Researcher: The target is a CobW C-terminal domain-containing protein from Cyanobacteriota.

Target sequence: MTGEYNTLLPTQQNEKAQIWIIGTREQVVHLINECYVKRLASDRAKFTPIVPAPFATGKVMTVLMR

Starting antibody Fv, numbered sequentially along each chain: VH: QVQLVQSGAEVKKPGSSVKVSCKASGGTSINLVISWVRQAPGQGLEWMGWILPALGIANYAQKFQGRVIITADESSNTAYMELNSLKSEDTAVYYCAKIIQYFDEDDPNDLSLFLDIWGQGTMVTVSS VL: DIVLTQTPLSLPVSLGDQASISCRSSQSLVDSNGYTYLHWYLQKPGQSPKLLIYKVSNRASGVPDRFSGSGSGTDFTLKISRVEAEDLGVYFCSQIDETNITTFGAGTKLELK

Backbone model:
């Protein structure tokens, strides 16, 4: 069990779908903005803050719960 | 109003553990990222780690790896920081803080991240 | 690891003085998109830190215009044009890197002479 990431736990709210965006910071920011423009998200602040992706070294991720 | 409310002050002996709680209220959720920061008396701020409660993903500062466990319970909207094997040097005020991301209205590529909402702090005193 | 060095550590002033606080980074804080996530916090006695300036020069909501931030790369400055009693406390610079790891400067205590 790594001390750096407490990963691989399922969500604690099984009733919400998750949209995961994983990539370079530029790709993640672009897709957040595209989701906002296409009204998949009503507010860009609905995405989690961008964090390092523990399963993809050098990549970052964000999550939108629906 | 959005608030992070922390558990009360604690007095601990060396070698024991402490678990500080941080409850989000006032229309906010801990589903976003919660950071933990401590401040020894008369000293600066020291980042300990963060948790993304929605996924149970936590990241720890290297200094605290192996001694700190950061967890969350979405059903109670509460995050926790547990620090083990306490030493006198761990005497500090422990803060939880919410990371917020902000998109500029005029430049959608201009993203900011900062610690916006802070809990009131929890004093932990480690003494024999 | 990025180290933020604040000078001075203590800044005694009289009310109405101008004040200037420096924060220097061990490496450039310009990210791959050209942005700099260097922030300033004020911590008044017995209180939690409160955001004052974000991204070098932007005032947080409710922060008076006597506060200004400037700088680039490795050198950053917070200025107060006319110090008021409510401005006393400890000022911290902070940075977030591209992996969202957060560091703080050691703080500058703004206090009356």
């Amino acid at each position: 069990m790594t001390g750096e990431y407490n990963t691989l736990l399922p969500t604690q709210q099984n009733e919400k779908a998750q949209i995961w965006i994983i990539g370079t910071r530029e790709q993640v920011v672009h897709l957040i903005n595209e989701c906002y423009v296409k009204r998949l998200a009503s507010d860009r602040a609905k995405f989690t803050p961008i964090v390092p992706a523990p399963f993809a070294t050098g990549k970052v991720m964000t999550v939108l719960m629906r | 109003q959005v608030q992070l409310v922390q558990s009360g002050a604690e007095v601990k002996k060396p070698g024991s553990s402490v678990k500080v709680s941080c409850k989000a209220s006032g229309g906010t959720s801990i589903n976003l990222v919660i950071s933990w920061v401590r401040q020894a008396p008369g000293q600066g701020l020291e980042w300990m780690g963060w948790i993304l409660p929605a996924l149970g993903i936590a990241n720890y500062a290297q200094k605290f790896q192996g001694r700190v466990i950061i967890t969350a319970d979405e059903s109670s909207n509460t995050a926790y920081m547990e620090l083990n094997s306490l030493k006198s040097e761990d005497t500090a005020v422990y803060y939880c803080a919410k990371i917020i991301q902000y998109f500029d209205e005029d430049d959608p590529n201009d993203l900011s991240l900062f610690l916006d909402i802070w809990g009131q702090g929890t004093m932990v005193t480690v003494s024999s | 690891d990025i180290v933020l060095t604040q000078t001075p550590l203590s800044l005694p002033v009289s009310l109405g003085d101008q004040a200037s606080i420096s924060c220097r980074s061990s490496q450039s804080l310009v990210d791959s998109n050209g942005y700099t996530y260097l922030h300033w916090y004020l911590q008044k006695p017995g209180q939690s830190p409160k955001l004052l300036i974000y991204k070098v020069s932007n005032r947080a909501s409710g922060v008076p215009d006597r506060f200004s931030g400037s700088g680039s790369g490795t050198d950053f400055t917070l200025k107060i044009s006319r110090v008021e009693a409510e401005d006393l406390g400890v000022y911290f610079c902070s940075q977030i890197d591209e992996t969202n790891i957060t560091t703080f400067g050691a703080g500058t205590k703004l206090e009356l002479k």

Modeller: These structures and binding effects are model predictions, so experiments might show something different.

Researcher: The first mutant carries VH A54I and L113R. Ala54 grazes target Met65, and Leu113 grazes target Arg25 and Ile50. Is it predicted to bind less well than the starting template?

Modeller: No, it is predicted to bind better and becomes the template. VH Ile54 rests against target Met65, and VH Arg113 hydrogen-bonds to the target's Ile50 backbone, despite the like charge of Arg25 nearby. Either contact could explain the gain.

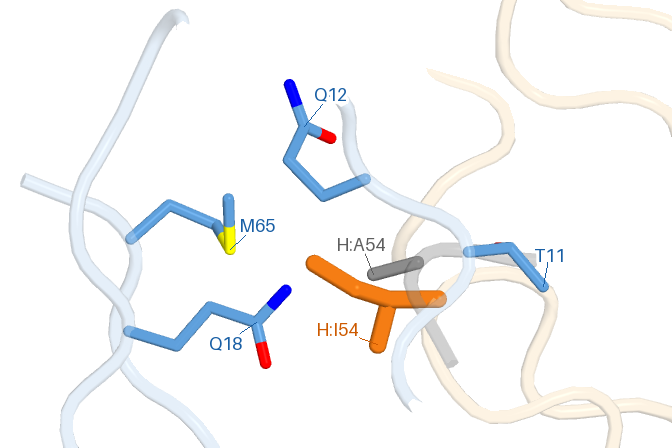
VH A54I near target Gln18 and Met65, with the old side chain gray, the new one orange and target residues blue. The close-ups each come from a single predicted structure, whose polar contacts are dashed; the text counts only contacts that most of the models share.

Researcher: VH Gln101 touches target Pro49 and hydrogen-bonds to Ile50's backbone, while VH Leu111 meets target Val29. Is the binder predicted to be worse after VH Q101Y and L111A?

Modeller: Yes, predicted binding is worse, so the template stays. The tyrosine keeps the hydrogen bond, but the alanine loses Val29 and the binder shifts. Losing that hydrophobic contact may contribute.

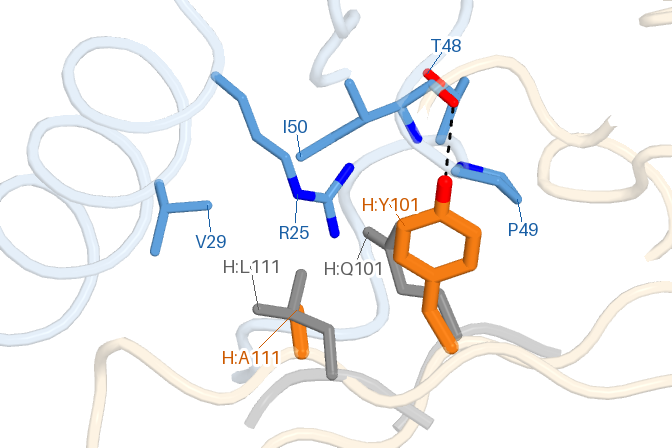
VH Q101Y and L111A with target Val29, Pro49 and Ile50.

Researcher: How would VH N31T and A58T with VL T36S and N100L change modelled engagement? VH Asn31 brushes target Thr48, and VH Ala58 brushes target Tyr5 and Asn6. VL Thr36 has no lasting contact, while VL Asn100 hydrogen-bonds to the target's Ile50 backbone.

Modeller: They strengthen modelled engagement, and all four enter the template. The binder repositions, with VH Thr31 against target Thr48 and Met65. VL Leu100 only skims target Pro49 to Val51, and the other two make no stable contact. Threonine's added packing may help, though its effect isn't isolated.

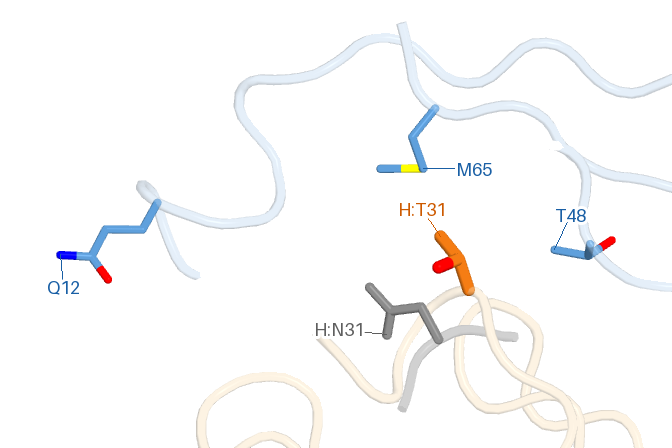
VH N31T with target Gln12, Thr48 and Met65.

Researcher: VH Ile57 lies against target Pro54, and VL Leu100 skims the same loop. With VH I57W and VL L100T, would predicted binding get stronger?

Modeller: No, it is expected to weaken. The tryptophan adds target Trp20, Phe55 and Met61, while the threonine stays in light contact. However, the binder moves, and VH Leu55 and Leu111 lose target Met61 and Val29, respectively. The large ring may displace useful packing.

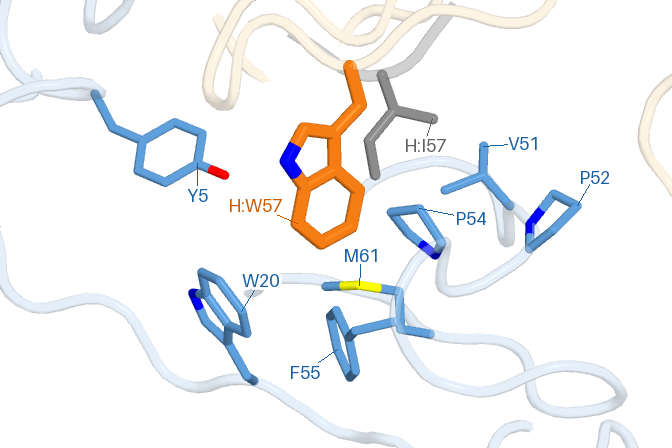
VH I57W with target Trp20, Pro54, Phe55 and Met61.

Researcher: VH Ile54 contacts target Gln18 and Met65, and VH Phe103 contacts target Ile32 and Arg44. VH Asp104 grazes that arginine, and VH Arg113 sits near target Arg25. Are VH I54R, F103Y, D104R and R113M together an improvement or a regression?

Modeller: A large predicted regression. In a shifted pose, VH Arg54 keeps only target Met65, the tyrosine preserves the ring's contacts, and the other two touch lightly. Placing a positive charge near target Arg44 may be part of the cost.

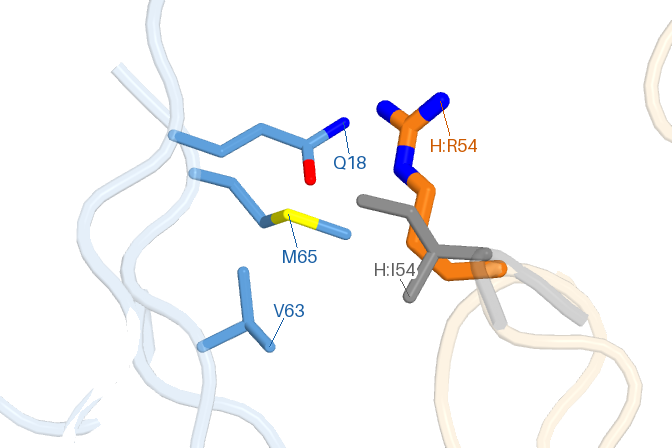
VH I54R with target Gln18, Val63 and Met65.

Researcher: VH Thr31 meets target Thr48 and Met65, and VL Glu98 forms a salt bridge with target Arg25. Is a mutant with VH T31V and VL E98V expected to bind less well?

Modeller: No, about as well in the prediction, and the template is unchanged. VH Val31 keeps target Thr48 but loses Met65, and the salt bridge disappears. That bridge may be dispensable, or offset by VH Arg113 regaining its backbone hydrogen bond to target Ile50.

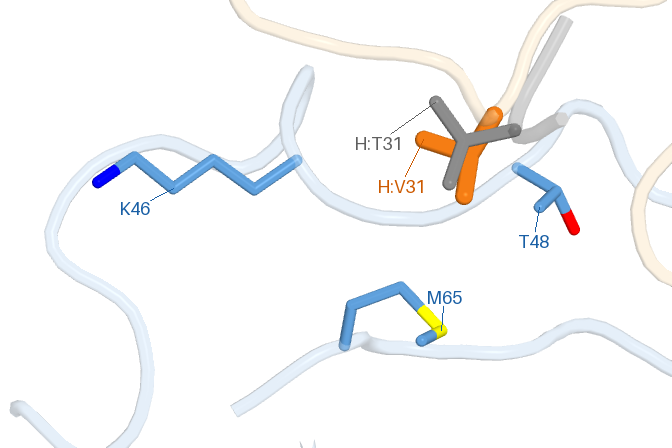
VH T31V with target Lys46, Thr48 and Met65.

Researcher: Is the binder expected to be worse after VH I54H and VL N33E? The isoleucine rests on target Gln18 and Met65, while the asparagine has no regular target partner.

Modeller: Yes, computed binding is worse. The histidine keeps both contacts and hydrogen-bonds to Gln18, but the binder shifts. VH Gln101 and Leu111 lose their packing against target Ile50 and Val29, which may outweigh the new bond.

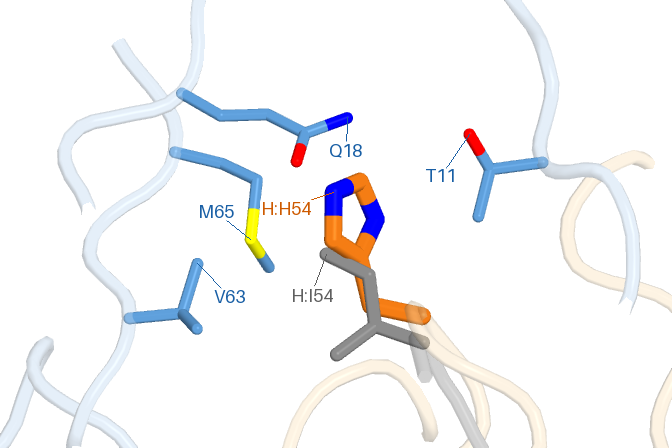
VH I54H with target Gln18, Val63 and Met65.

Researcher: VH Ile99 just reaches target Pro49, and VL Leu100 skims target Pro49 to Val51. How would VH I99F and VL L100M change computed engagement?

Modeller: They weaken predicted engagement. The phenylalanine settles on Pro49 and the methionine on Val51, but VH Ile54 loses target Gln18 as the binder moves. Fuller packing here may compromise the fit elsewhere.

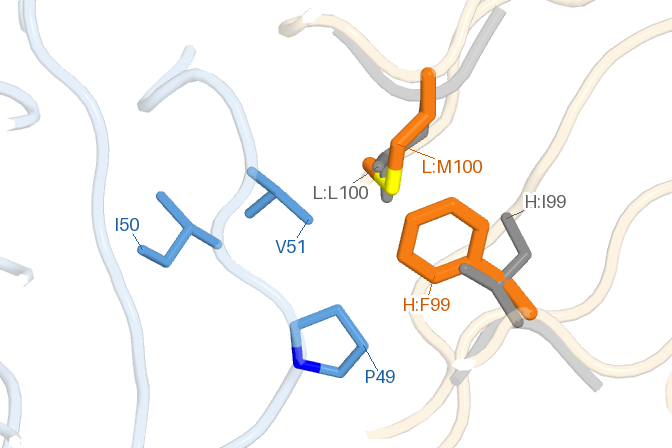
VL L100M and VH I99F with target Pro49, Ile50 and Val51.

Researcher: VH Gln101 lies against target Pro49 and Ile50, bonding to the latter's backbone, and VL Glu98 pairs with target Arg25. Would VH Q101N with VL E98Y strengthen predicted binding?

Modeller: No, modelled binding weakens instead. The asparagine bonds to the target's Thr48 backbone and loses Ile50, perhaps because it is shorter. The tyrosine gives up the salt bridge, which VL Asp31 takes over in the altered pose.

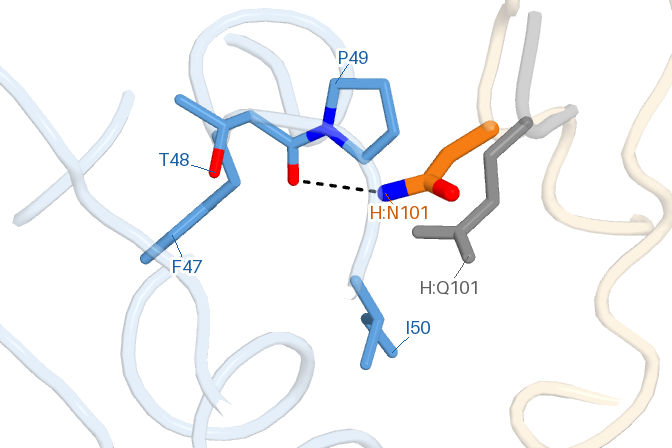
VH Q101N with target Thr48, Pro49 and Ile50.

Researcher: The backbone of VH Pro108 hydrogen-bonds to target Asn33, and VL Leu100 brushes target Pro49 to Val51. Is VH P108Q with VL L100G an improvement or a regression?

Modeller: A large regression, as computed. The glutamine keeps the bond and adds packing against Asn33, while the glycine loses contact and the binder shifts. Removing proline and adding glycine may make both loops too flexible.

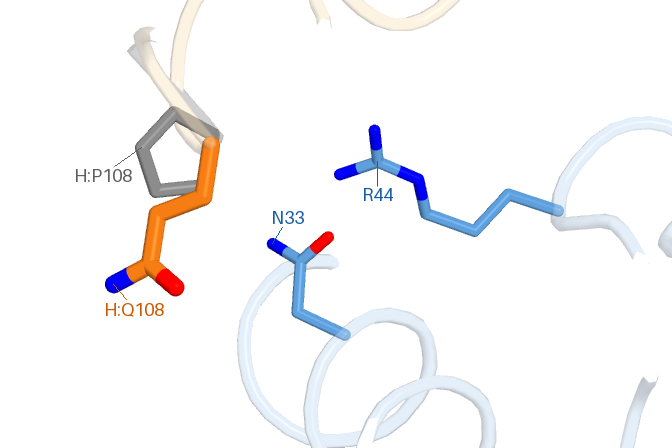
VH P108Q with target Asn33 and Arg44.

Researcher: Is a mutant with VH I54N, I57Y and D104G plus VL S32H predicted to bind less well than the template? VH Ile54 meets target Gln18 and Met65, VH Ile57 meets target Pro54, VH Asp104 grazes target Arg44, and VL Ser32 lacks consistent contact.

Modeller: Yes, less well by prediction. The tyrosine spreads its contacts and bonds to the target's Pro52 backbone, but the other three make little or no contact. The binder moves, and VH Pro108 loses its bond to target Asn33. That loss and looser packing at VH position 54 may be responsible.

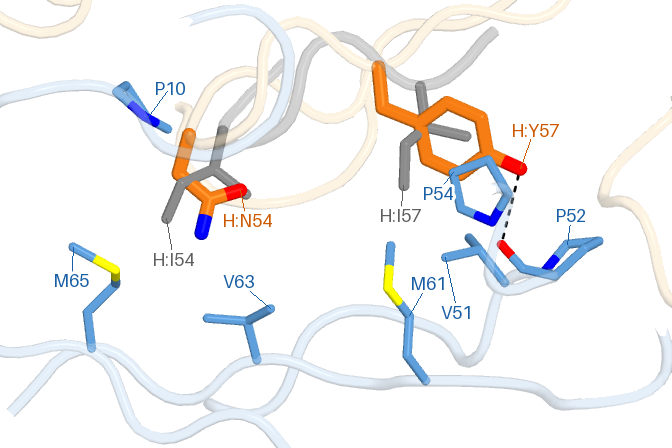
VH I57Y and I54N with target Pro52, Pro54, Met61 and Met65.

Researcher: Neither VH Ser29 nor VH Ser112 stays in contact with the target. Is the binder predicted to be worse after VH S29I and S112A?

Modeller: No, it is predicted to bind better, and both mutations join the template. Neither new residue holds a target contact, and VH Trp50 loses target Pro52, so the contacts don't explain the gain.

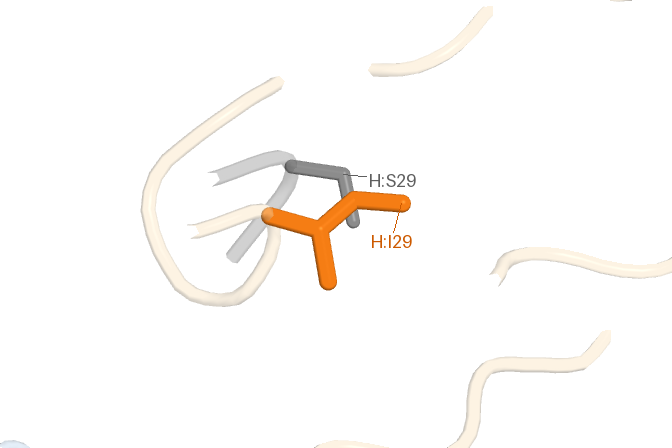
VH S29I, with no target residue close enough to draw.

Researcher: How would VH I54T, F103Y, D104E and R113K change modelled engagement? The isoleucine still touches target Gln18 and Met65, and the phenylalanine target Ile32 and Arg44. The aspartate grazes Arg44, and VH Arg113 neighbours target Arg25.

Modeller: Predicted engagement is about unchanged, so the template stays. The threonine meets target Val63, the tyrosine keeps the ring's contacts, and the glutamate's backbone bonds to target Arg44. The lysine remains near Arg25. These may balance the shifted binder's lost bonds to target Asn33 and Arg25.

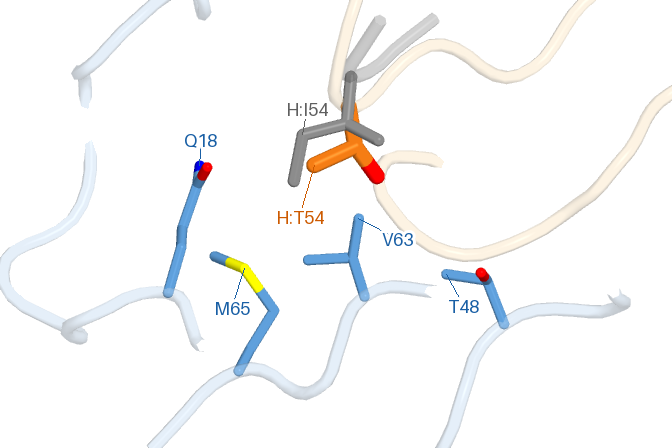
VH I54T with target Gln18, Val63 and Met65.

Researcher: VH Val33 rests on target Pro49, and VH Pro108 both touches and bonds to target Asn33. With VH V33W and P108S, would computed binding get stronger?

Modeller: No, it is expected to weaken greatly. Both new residues keep their partners, but the binder moves. VH Thr31 loses target Thr48 and Met65, and VH Trp50 loses target Val51. Tryptophan's bulk, a loosened loop, or both could be the cause.

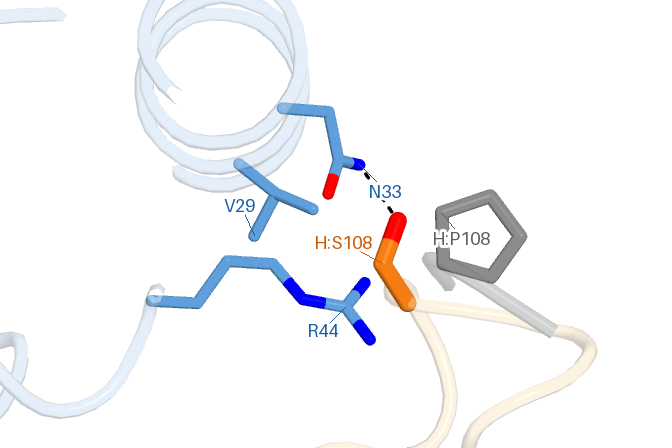
VH P108S with target Val29, Asn33 and Arg44.

Researcher: VH Leu55 nestles against target Trp20, Met61 and Val63, and VH Pro108 holds target Asn33. Is VH L55W with P108T an improvement or a regression?

Modeller: A predicted regression. Both replacements retain those contacts, which leaves the result unexplained, although losing proline's rigidity would fit the other mutants at VH position 108.

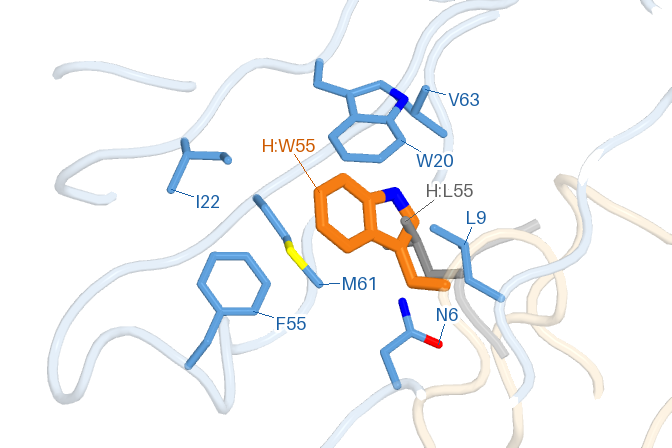
VH L55W with target Trp20, Met61 and Val63.

Researcher: Which design is best overall?

Modeller: The template carrying VH S29I, N31T, A54I, A58T, S112A and L113R with VL T36S and N100L. It is predicted to bind far better than the start, with a confidently modelled interface.

Final sequence: VH: QVQLVQSGAEVKKPGSSVKVSCKASGGTIITLVISWVRQAPGQGLEWMGWILPILGITNYAQKFQGRVIITADESSNTAYMELNSLKSEDTAVYYCAKIIQYFDEDDPNDLARFLDIWGQGTMVTVSS VL: DIVLTQTPLSLPVSLGDQASISCRSSQSLVDSNGYSYLHWYLQKPGQSPKLLIYKVSNRASGVPDRFSGSGSGTDFTLKISRVEAEDLGVYFCSQIDETLITTFGAGTKLELK

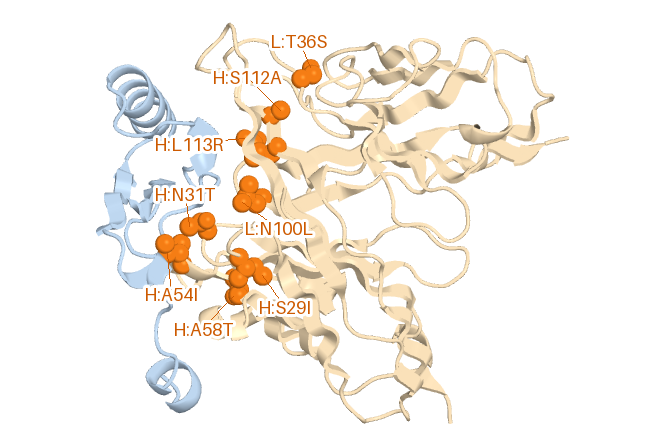
The final complex, with the target pale blue, the binder pale orange and mutated side chains as orange spheres.

Researcher: What does this target want from a binder?

Modeller: Mutations always come in groups here, so individual preferences are inferences. The predictions favor medium-sized aliphatic side chains, VH Ile54 and Leu55, on the target strands bearing Gln18, Trp20, Met61, Val63 and Met65. Along the target loop from Thr48 to Pro54, they favor packing by VH Thr31, Val33, Trp50, Leu52 and Ile57 and VL Thr99, with VL Leu100 alongside and VH Gln101 bonding to the backbone.

On the target's helices, they favor an aromatic ring at VH 103, rigid proline at VH 108 and leucine at VH 111. Arginine or lysine is tolerated at VH 113, and the VL Glu98 salt bridge appears optional. They argue against replacing VH Pro108 or Gln101 or VL Leu100, and against large rings at VH 33, 55, 57 or 99, even where those add contacts.